Editing a nanobody against holo-[acyl-carrier-protein] synthase

A leucine in a loop of the target, holo-[acyl-carrier-protein] synthase from Tenericutes bacterium ADurb.BinA155, sat cradled by the starting nanobody's CDR1, CDR2 and framework. All structures and binding effects here were computed, not observed.

Target: MAIGCDIVKMSRIKTDPDFVALILSEKEQAIYATRHNKIEFLAGHFAAKEAFLKALGTGLAGAPLKTIEILYQETGAPYIVYNKQQYAVSISHDGEYAMAVVTL

Starting nanobody: QVQLQESGGGLVQAGGSLRLSCAASGRTLSVKTIGWFRQAPGKEREFVAAINLRLDVTKYVDSVKGRFTISRDNSKNTVYLEMNSLKPEDTAVYYCGALTRFSYDGEDEGDYDYWGQGTQVTVSS

Backbone model:
């Protein structure tokens, strides 16, 4: 069992559409369009994707962030989809930071 | 702790080509951007090219666009700088740097956390 975590300072996140499209898949962009706090959403998704890459342990050969999808159950709980597999993730926000933990 | 080792420098005639390698070791999972910088004698270190490993995006200084290509080998912890149509003005020590914080920009040498020792590129006229 591998675990990864990451913390993201929200002030580093850009909301320009071109940058959003580099981070989020089309499915994630659809969810993003419905959310009020755009930066908080992006920061949480970025942290989750980084935590996932750390858990995978791929070194410099990692995956582009938009290929790691953070989606939501009807309960509102997030999960990761990557290469047609699902993974557990927890995302938290406090102040200027977002944090995520992923287990494989 | 990330260690970087450049290789592939040398002497080449103007118009020629070289491929530089930047091999990373240690905690390479923390590296989000690899950048290439160069320093000619008596000059400040200047940005050449960067690859953002999280966004799969590359950036180049204008003077090398169309001539240099930065890339990575997914099976290795290595980033390459392929330099074509070399000019005497490209003569410098080339350094690779590793940026461990996420940044949309990789041009500022002050943001880089780790550096290699450099490899000399000399382009004769």
């Amino acid at each position: 069992m591998a675990i990864g975590c990451d913390i993201v300072k929200m002030s580093r996140i850009k909301t320009d559409p071109d940058f959003v499209a580099l981070i989020l898949s089309e499915k994630e962009q659809a969810i993003y369009a419905t959310r009020h706090n755009k930066i908080e959403f992006l920061a949480g998704h970025f942290a989750a994707k980084e935590a996932f890459l750390k858990a995978l342990g791929t070194g410099l050969a990692g995956a582009p962030l938009k290929t790691i999808e953070i989606l939501y159950q009807e309960t509102g709980a997030p999960y990761i989809v990557y290469n047609k597999q699902q993974y557990a993730v927890s995302i938290s926000h406090d102040g200027e930071y977002a944090m995520a933990v992923v287990t494989l | 702790q990330v260690q970087l080792q450049e290789s592939g420098g040398g002497l080449v005639q103007a118009g020629g080509s070289l491929r530089l390698s930047c091999a990373a070791s240690g905690r390479t999972l923390s590296v989000k951007t690899i950048g290439w910088f160069r320093q000619a004698p008596g000059k400040e270190r200047e940005f050449v090219a960067a690859i953002n490993l999280r966004l799969d995006v590359t950036k180049y200084v204008d003077s090398v666009k169309g001539r240099f290509t930065i890339s990575r080998d997914n099976s290795k912890n290595t980033v390459y700088l392929e330099m074509n149509s070399l000019k005497p003005e490209d003569t410098a020590v080339y350094y690779c740097g590793a940026l461990t914080r996420f940044s949309y920009d990789g041009e500022d040498e002050g943001d880089y956390d780790y550096w290699g020792q450099g490899t000399q590129v000399t382009v004769s006229s």

That leucine was Leu60. Nearby, CDR2 met the target's helical Leu22, Glu50, Leu53 and Leu65, while CDR3 reached Phe19 and Phe46. Numbering is sequential along each chain, with no antibody scheme. A script chose the edits, all in the binder, and each candidate was built on and compared with the best design so far.

Once leucine 55 to phenylalanine, phenylalanine 102 to leucine and tyrosine 104 to phenylalanine were introduced, the binder was predicted to be neither tighter nor weaker, so the start stayed. In CDR2, Phe55 added the target's Ile23 to its Leu22 contact. In CDR3, Leu102 still touched the target's Phe46, while Phe104 lost Ile13, Ile23 and the hydrogen bond to Lys14's backbone. Gains and losses may have cancelled.

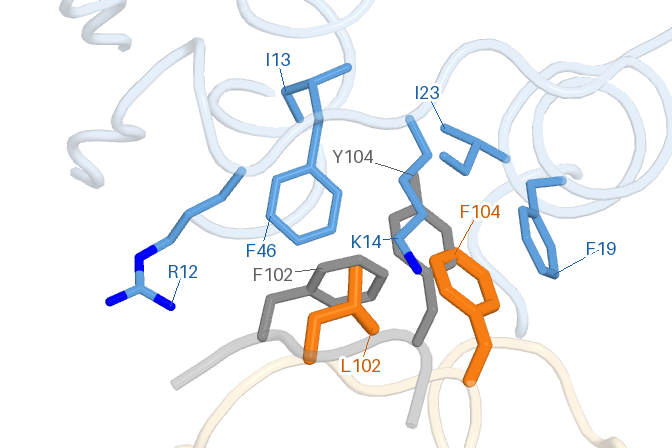
Tyrosine 104 to phenylalanine and phenylalanine 102 to leucine near the target's Lys14, Phe19 and Phe46, with old side chains gray, new ones orange and target residues blue. Only one of the repeated predictions is pictured each time, with dashes for its possible hydrogen bonds; the discussion ignores those that don't recur across predictions.

The variant with arginine 54 to glycine, arginine 101 to aspartate and tyrosine 104 to tryptophan was predicted to bind worse, with no reliable placement. Glycine removed the CDR2 side chain that paired with the target's Glu50, and tryptophan may have crowded Phe19. Aspartate in CDR3 should have suited the target's Arg12, but its effect could not be separated out.

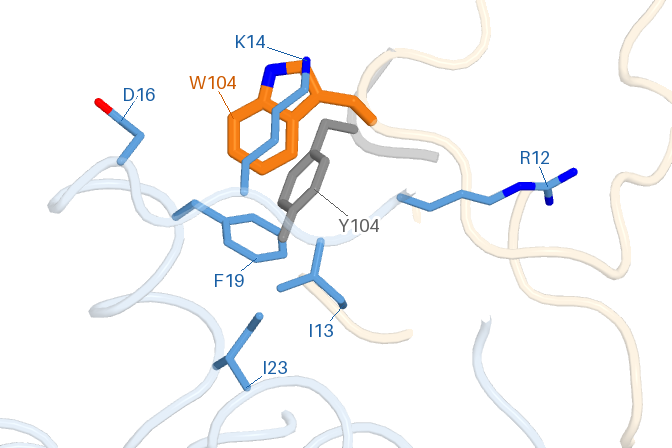
Tyrosine 104 to tryptophan near the target's Ile13, Lys14, Phe19 and Ile23.

Under leucine 55 to asparagine, predicted binding was worse, and the complex became uncertain. The leucine had rested on the target's Leu22, so a polar amide probably made a poor partner for that greasy surface.

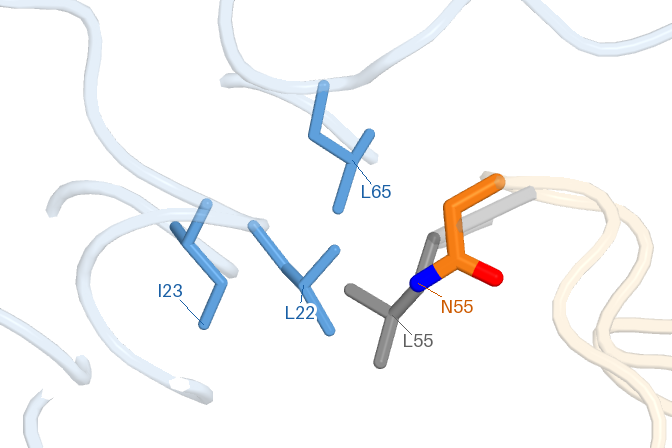
Leucine 55 to asparagine near the target's Leu22 and Ile23.

Valine 31 to leucine made for a worse predicted binder, with no dependable pose. This CDR1 valine had lain against the target's Leu60. Leucine is also hydrophobic but longer, which suggests that room was limited.

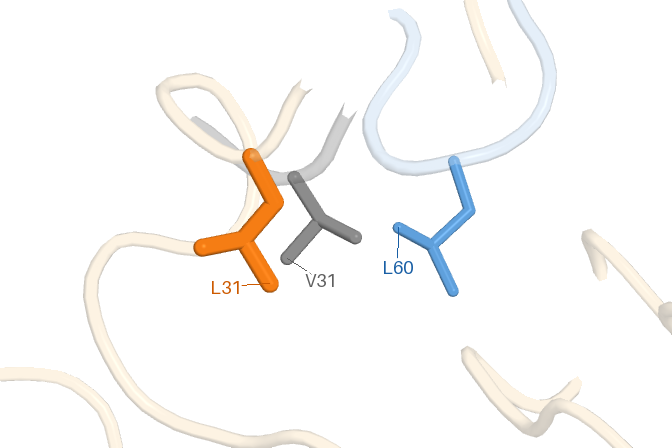
Valine 31 to leucine beside the target's Leu60.

With leucine 53 to valine, arginine 54 to tyrosine and leucine 55 to phenylalanine, binding was expected to fall sharply. No convincing complex emerged. Phe55 had been tolerated earlier, so suspicion fell on shortening the contact with the target's Leu60 or forcing a ring between its Glu50 and Leu65.

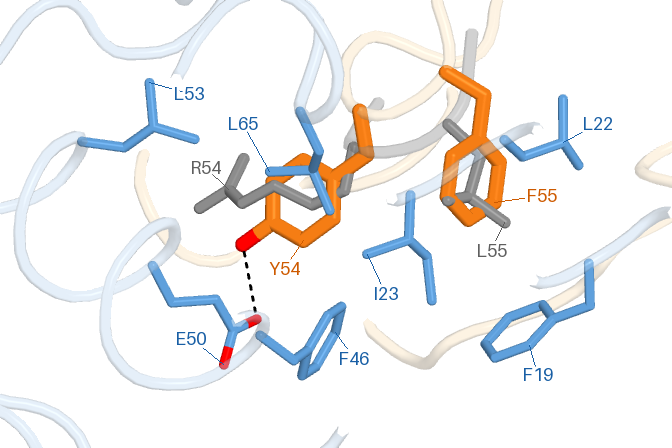
Arginine 54 to tyrosine and leucine 55 to phenylalanine near the target's Leu22, Glu50 and Leu65.

Once leucine 53 to glutamine and phenylalanine 102 to methionine were introduced, the modelled binder became weaker. Gln53 only grazed the target's Leu60 and Ala63. Met102 kept the target's Phe46 and gained Phe19 and a backbone hydrogen bond to Arg12, but the binder's Arg72 and Tyr104 lost their hydrogen bonds to the target backbone. A looser hold on Leu60 may have outweighed the gains.

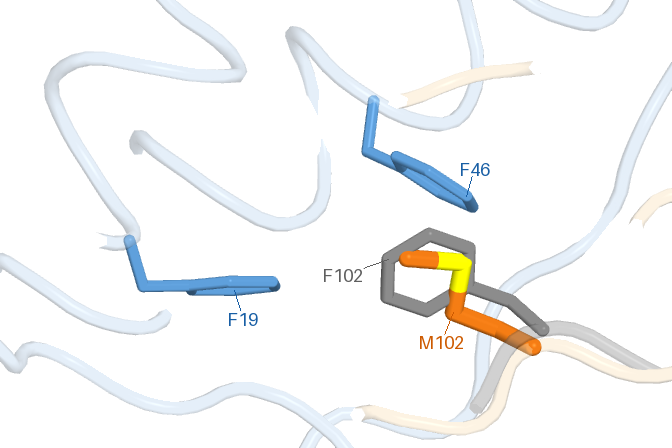
Phenylalanine 102 to methionine near the target's Phe19 and Phe46.

The tyrosine 104 to valine variant was predicted to bind worse and could not be placed reliably. The ring had spanned the target's Ile13, Lys14, Phe19 and Ile23, with a hydrogen bond to Lys14's backbone. Valine was probably too short to fill that space.

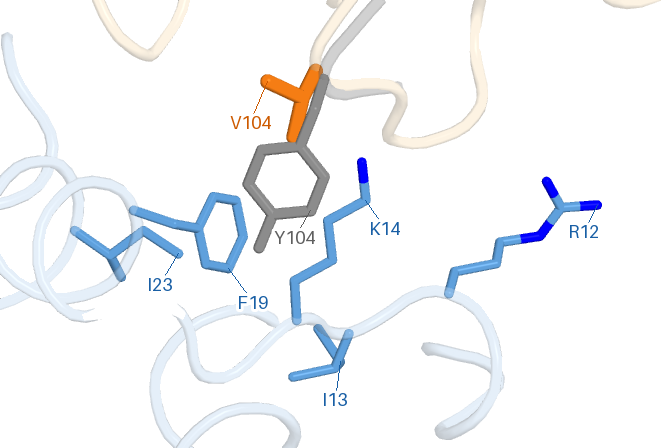
Tyrosine 104 to valine near the target's Ile13, Lys14, Phe19 and Ile23.

Under arginine 54 to lysine and arginine 101 to proline, predicted binding was far worse, with no trustworthy pose. Lysine retained the charge facing the target's Glu50, while proline, replacing a residue beside Arg12, may have distorted CDR3. Neither edit was isolated.

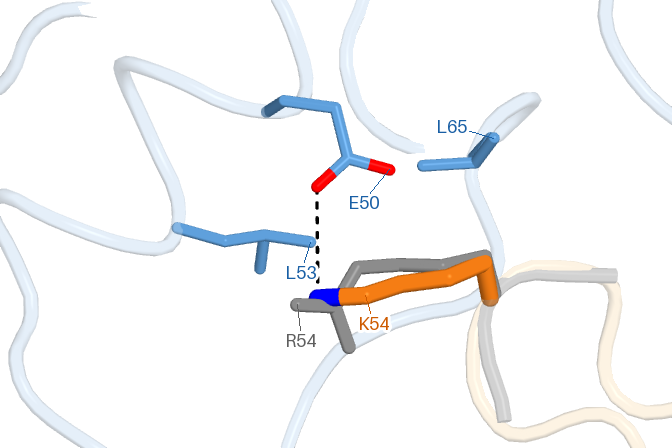
Arginine 54 to lysine near the target's Glu50, Leu53 and Leu65.

Arginine 54 to methionine with valine 57 to threonine made for a better predicted binder, and both were carried forward. Met54 gave up the salt bridge to the target's Glu50 but still touched it and kept the backbone hydrogen bond with Leu65. The binder's Lys32 took over the bridge, so the arginine was apparently dispensable. In CDR2, Thr57 stayed on the target's Leu22, and Asp56 gained contact with Pro64. Either edit could have been responsible.

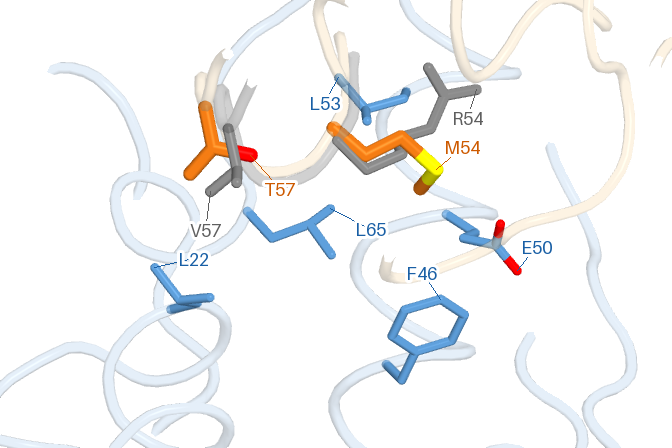
Arginine 54 to methionine and valine 57 to threonine near the target's Leu22, Glu50 and Leu65.

With valine 31 to threonine, leucine 55 to valine and phenylalanine 102 to tyrosine, binding was expected to drop far below the best design so far. The pose was unresolved. The edits added hydroxyls where the binder had met the target's hydrophobic Leu60 and Phe46, and shortened the side chain facing Leu22, any of which could have hurt.

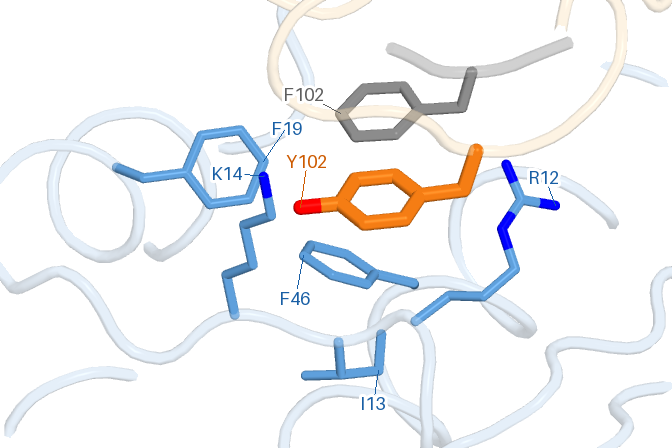
Phenylalanine 102 to tyrosine near the target's Phe19 and Phe46.

Once methionine 54 to valine was introduced, the binder was predicted to be weaker. Val54 still touched the target's Glu50 and Leu65 and added Phe46, but the backbone hydrogen bond with Leu65 disappeared, as did the binder's contact with Pro64. Branching so near the backbone may have disturbed that pairing. The binder's Lys32 also gained a salt bridge to the target's Asp6 but came close to the like-charged Lys54.

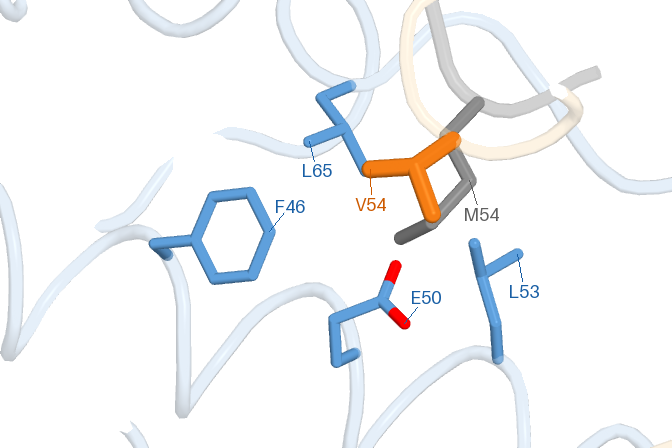
Methionine 54 to valine near the target's Phe46, Glu50 and Leu65.

The valine 31 to alanine variant was predicted to bind better and became the best design so far. Ala31 still touched the target's Leu60 and now formed backbone hydrogen bonds with Gly59 and Ala61. The binder's Ser30 bonded to the backbone of the target's Thr58, and its Arg72 switched from Leu60 to Ala61. A smaller side chain probably let the loops approach each other, consistent with leucine's poor showing here.

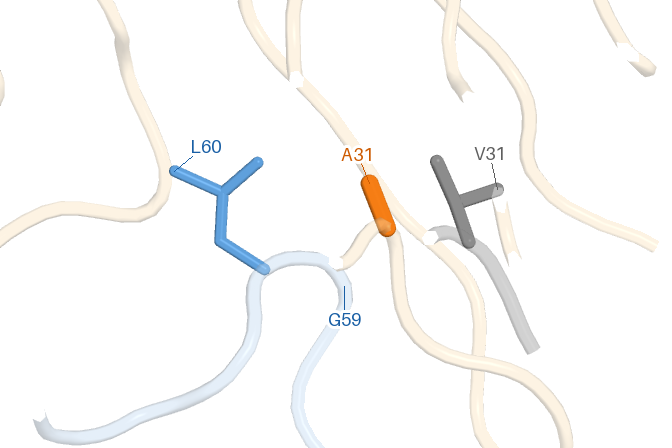
Valine 31 to alanine beside the target's Gly59 and Leu60.

Under leucine 29 to aspartate, isoleucine 34 to leucine and leucine 53 to arginine, predicted binding was far worse, and no credible complex formed. In CDR1, Leu29 had only brushed the target's Thr58 and Gly59, but Ile34, like the binder's Leu53, had pressed on Leu60. Reshaping that hydrophobic cradle while adding a charge to it was a plausible cause.

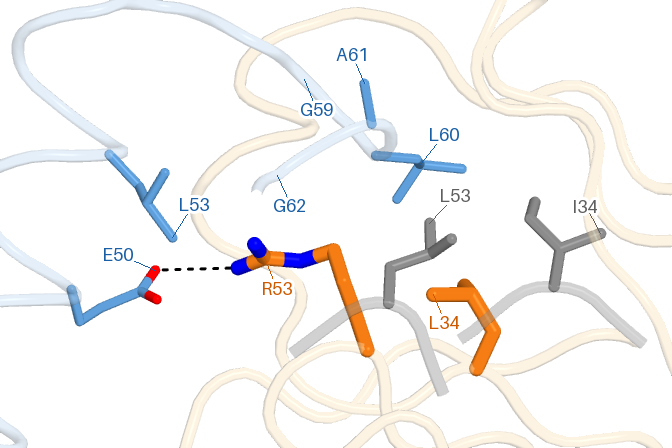
Leucine 53 to arginine and isoleucine 34 to leucine around the target's Gly59, Leu60 and Ala61.

Methionine 54 to glutamate with aspartate 105 to glutamate left predicted binding about unchanged, and neither was kept. Glu54 sat near the target's like-charged Glu50 yet preserved the packing and backbone bond with Leu65. In CDR3, Glu105 just reached the target's Lys14 and Phe102 gained a backbone bond to Arg12, perhaps offsetting the hydrogen bonds that Ser30 and Ala31 lost.

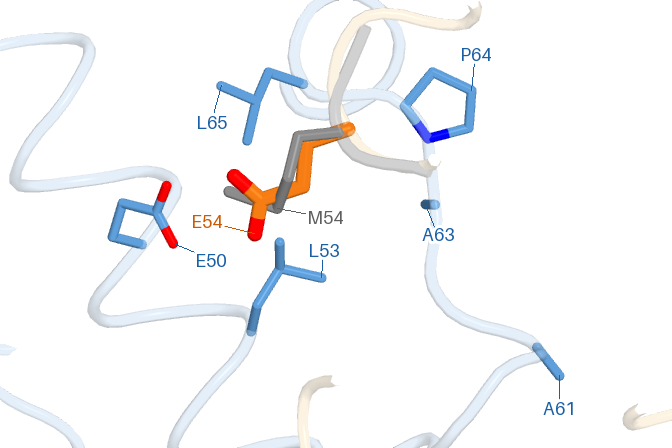
Methionine 54 to glutamate near the target's Glu50, Leu53 and Leu65.

With leucine 29 to tyrosine, alanine 31 to glutamate and leucine 55 to arginine, binding was expected to decrease steeply. The placement was uncertain, but the charged replacements would have faced the target's hydrophobic Leu60 and Leu22, and glutamate was probably too bulky for position 31 as well.

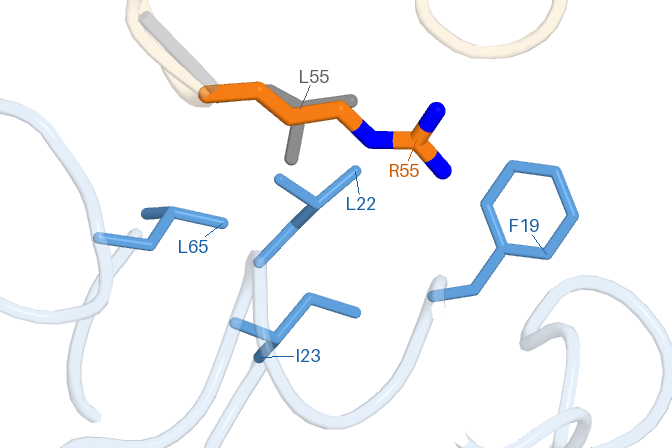
Leucine 55 to arginine, laid onto the earlier design's pose, near the target's Phe19, Leu22 and Ile23.

Once leucine 29 to tyrosine, methionine 54 to glutamate and arginine 101 to glutamine were introduced, the binder was predicted to be tighter, and all three were carried forward. Tyr29 lay against the target's Gly57 and made a backbone hydrogen bond with Gly59, while the binder's Thr28 settled on Gly59 and Leu60. The bonds from Ser30 and Ala31 were lost. Glu54 held its backbone bond with the target's Leu65 despite the nearby Glu50, and position 101 had no lasting contact before or after. The rearranged CDR1 may explain the gain, but no edit was tested alone.

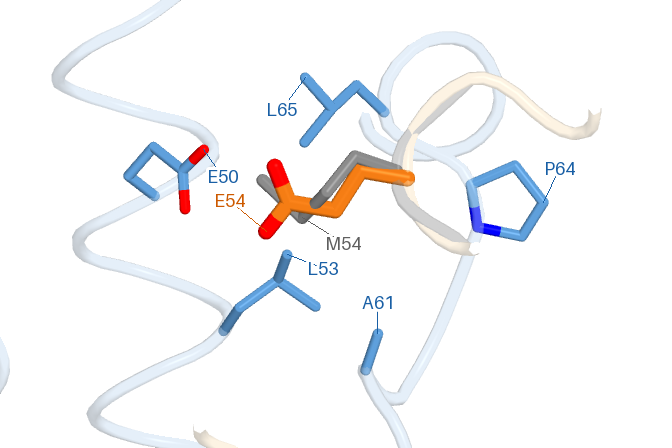
Methionine 54 to glutamate near the target's Glu50, Pro64 and Leu65.

The aspartate 105 to glutamate variant was predicted to bind about as well and was not kept. The longer side chain made a salt bridge with the target's Lys14, where aspartate had no stable contact. Such pairs often add little when water competes for both charges.

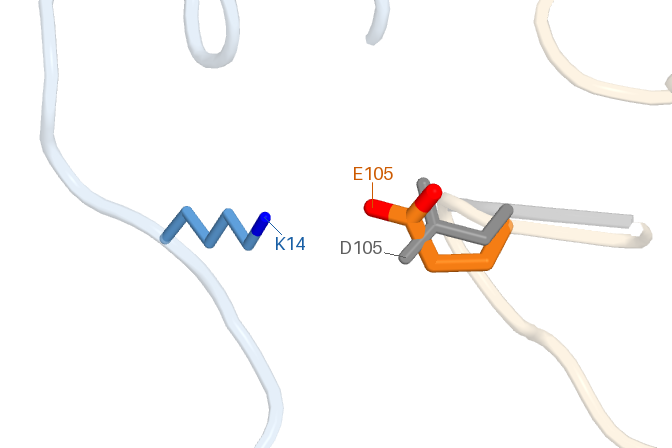
Aspartate 105 to glutamate beside the target's Lys14.

The best design overall carried Tyr29, Ala31, Glu54, Thr57 and Gln101. It was predicted to bind far better than the start, with a confidently modelled interface.

Final nanobody: QVQLQESGGGLVQAGGSLRLSCAASGRTYSAKTIGWFRQAPGKEREFVAAINLELDTTKYVDSVKGRFTISRDNSKNTVYLEMNSLKPEDTAVYYCGALTQFSYDGEDEGDYDYWGQGTQVTVSS

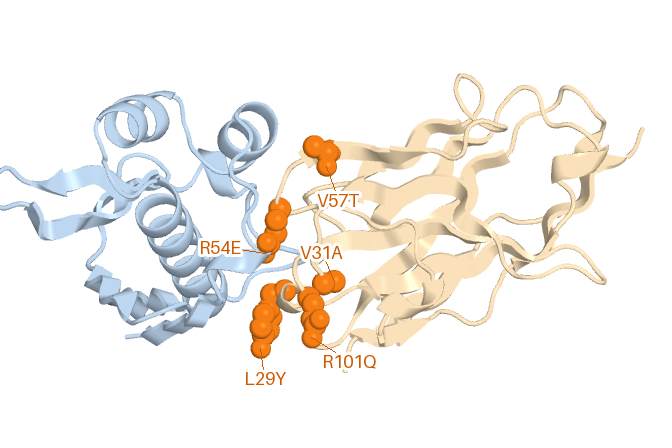
The whole final complex, with the target pale blue, the binder pale orange and side chains that differ from the start as orange spheres.

For this target, the predictions favor a hydrophobic cradle around Leu60, with leucine at binder position 53, a small residue at 31, and CDR1 close enough to pair with the loop's backbone. At binder position 54, the backbone bond to the target's Leu65 appeared to matter more than charge, with Lys32 available to pair with Glu50. The predictions also favor leucine or phenylalanine at 55 against the target's Leu22, a hydrophobic residue at 102 against Phe46, and an aromatic ring such as tyrosine at 104 against Lys14 and Phe19. They argue against extra bulk at 31, valine at 54 or 104, and polar side chains at 55 and probably 53, and they gave no clear reward for a salt bridge from 105.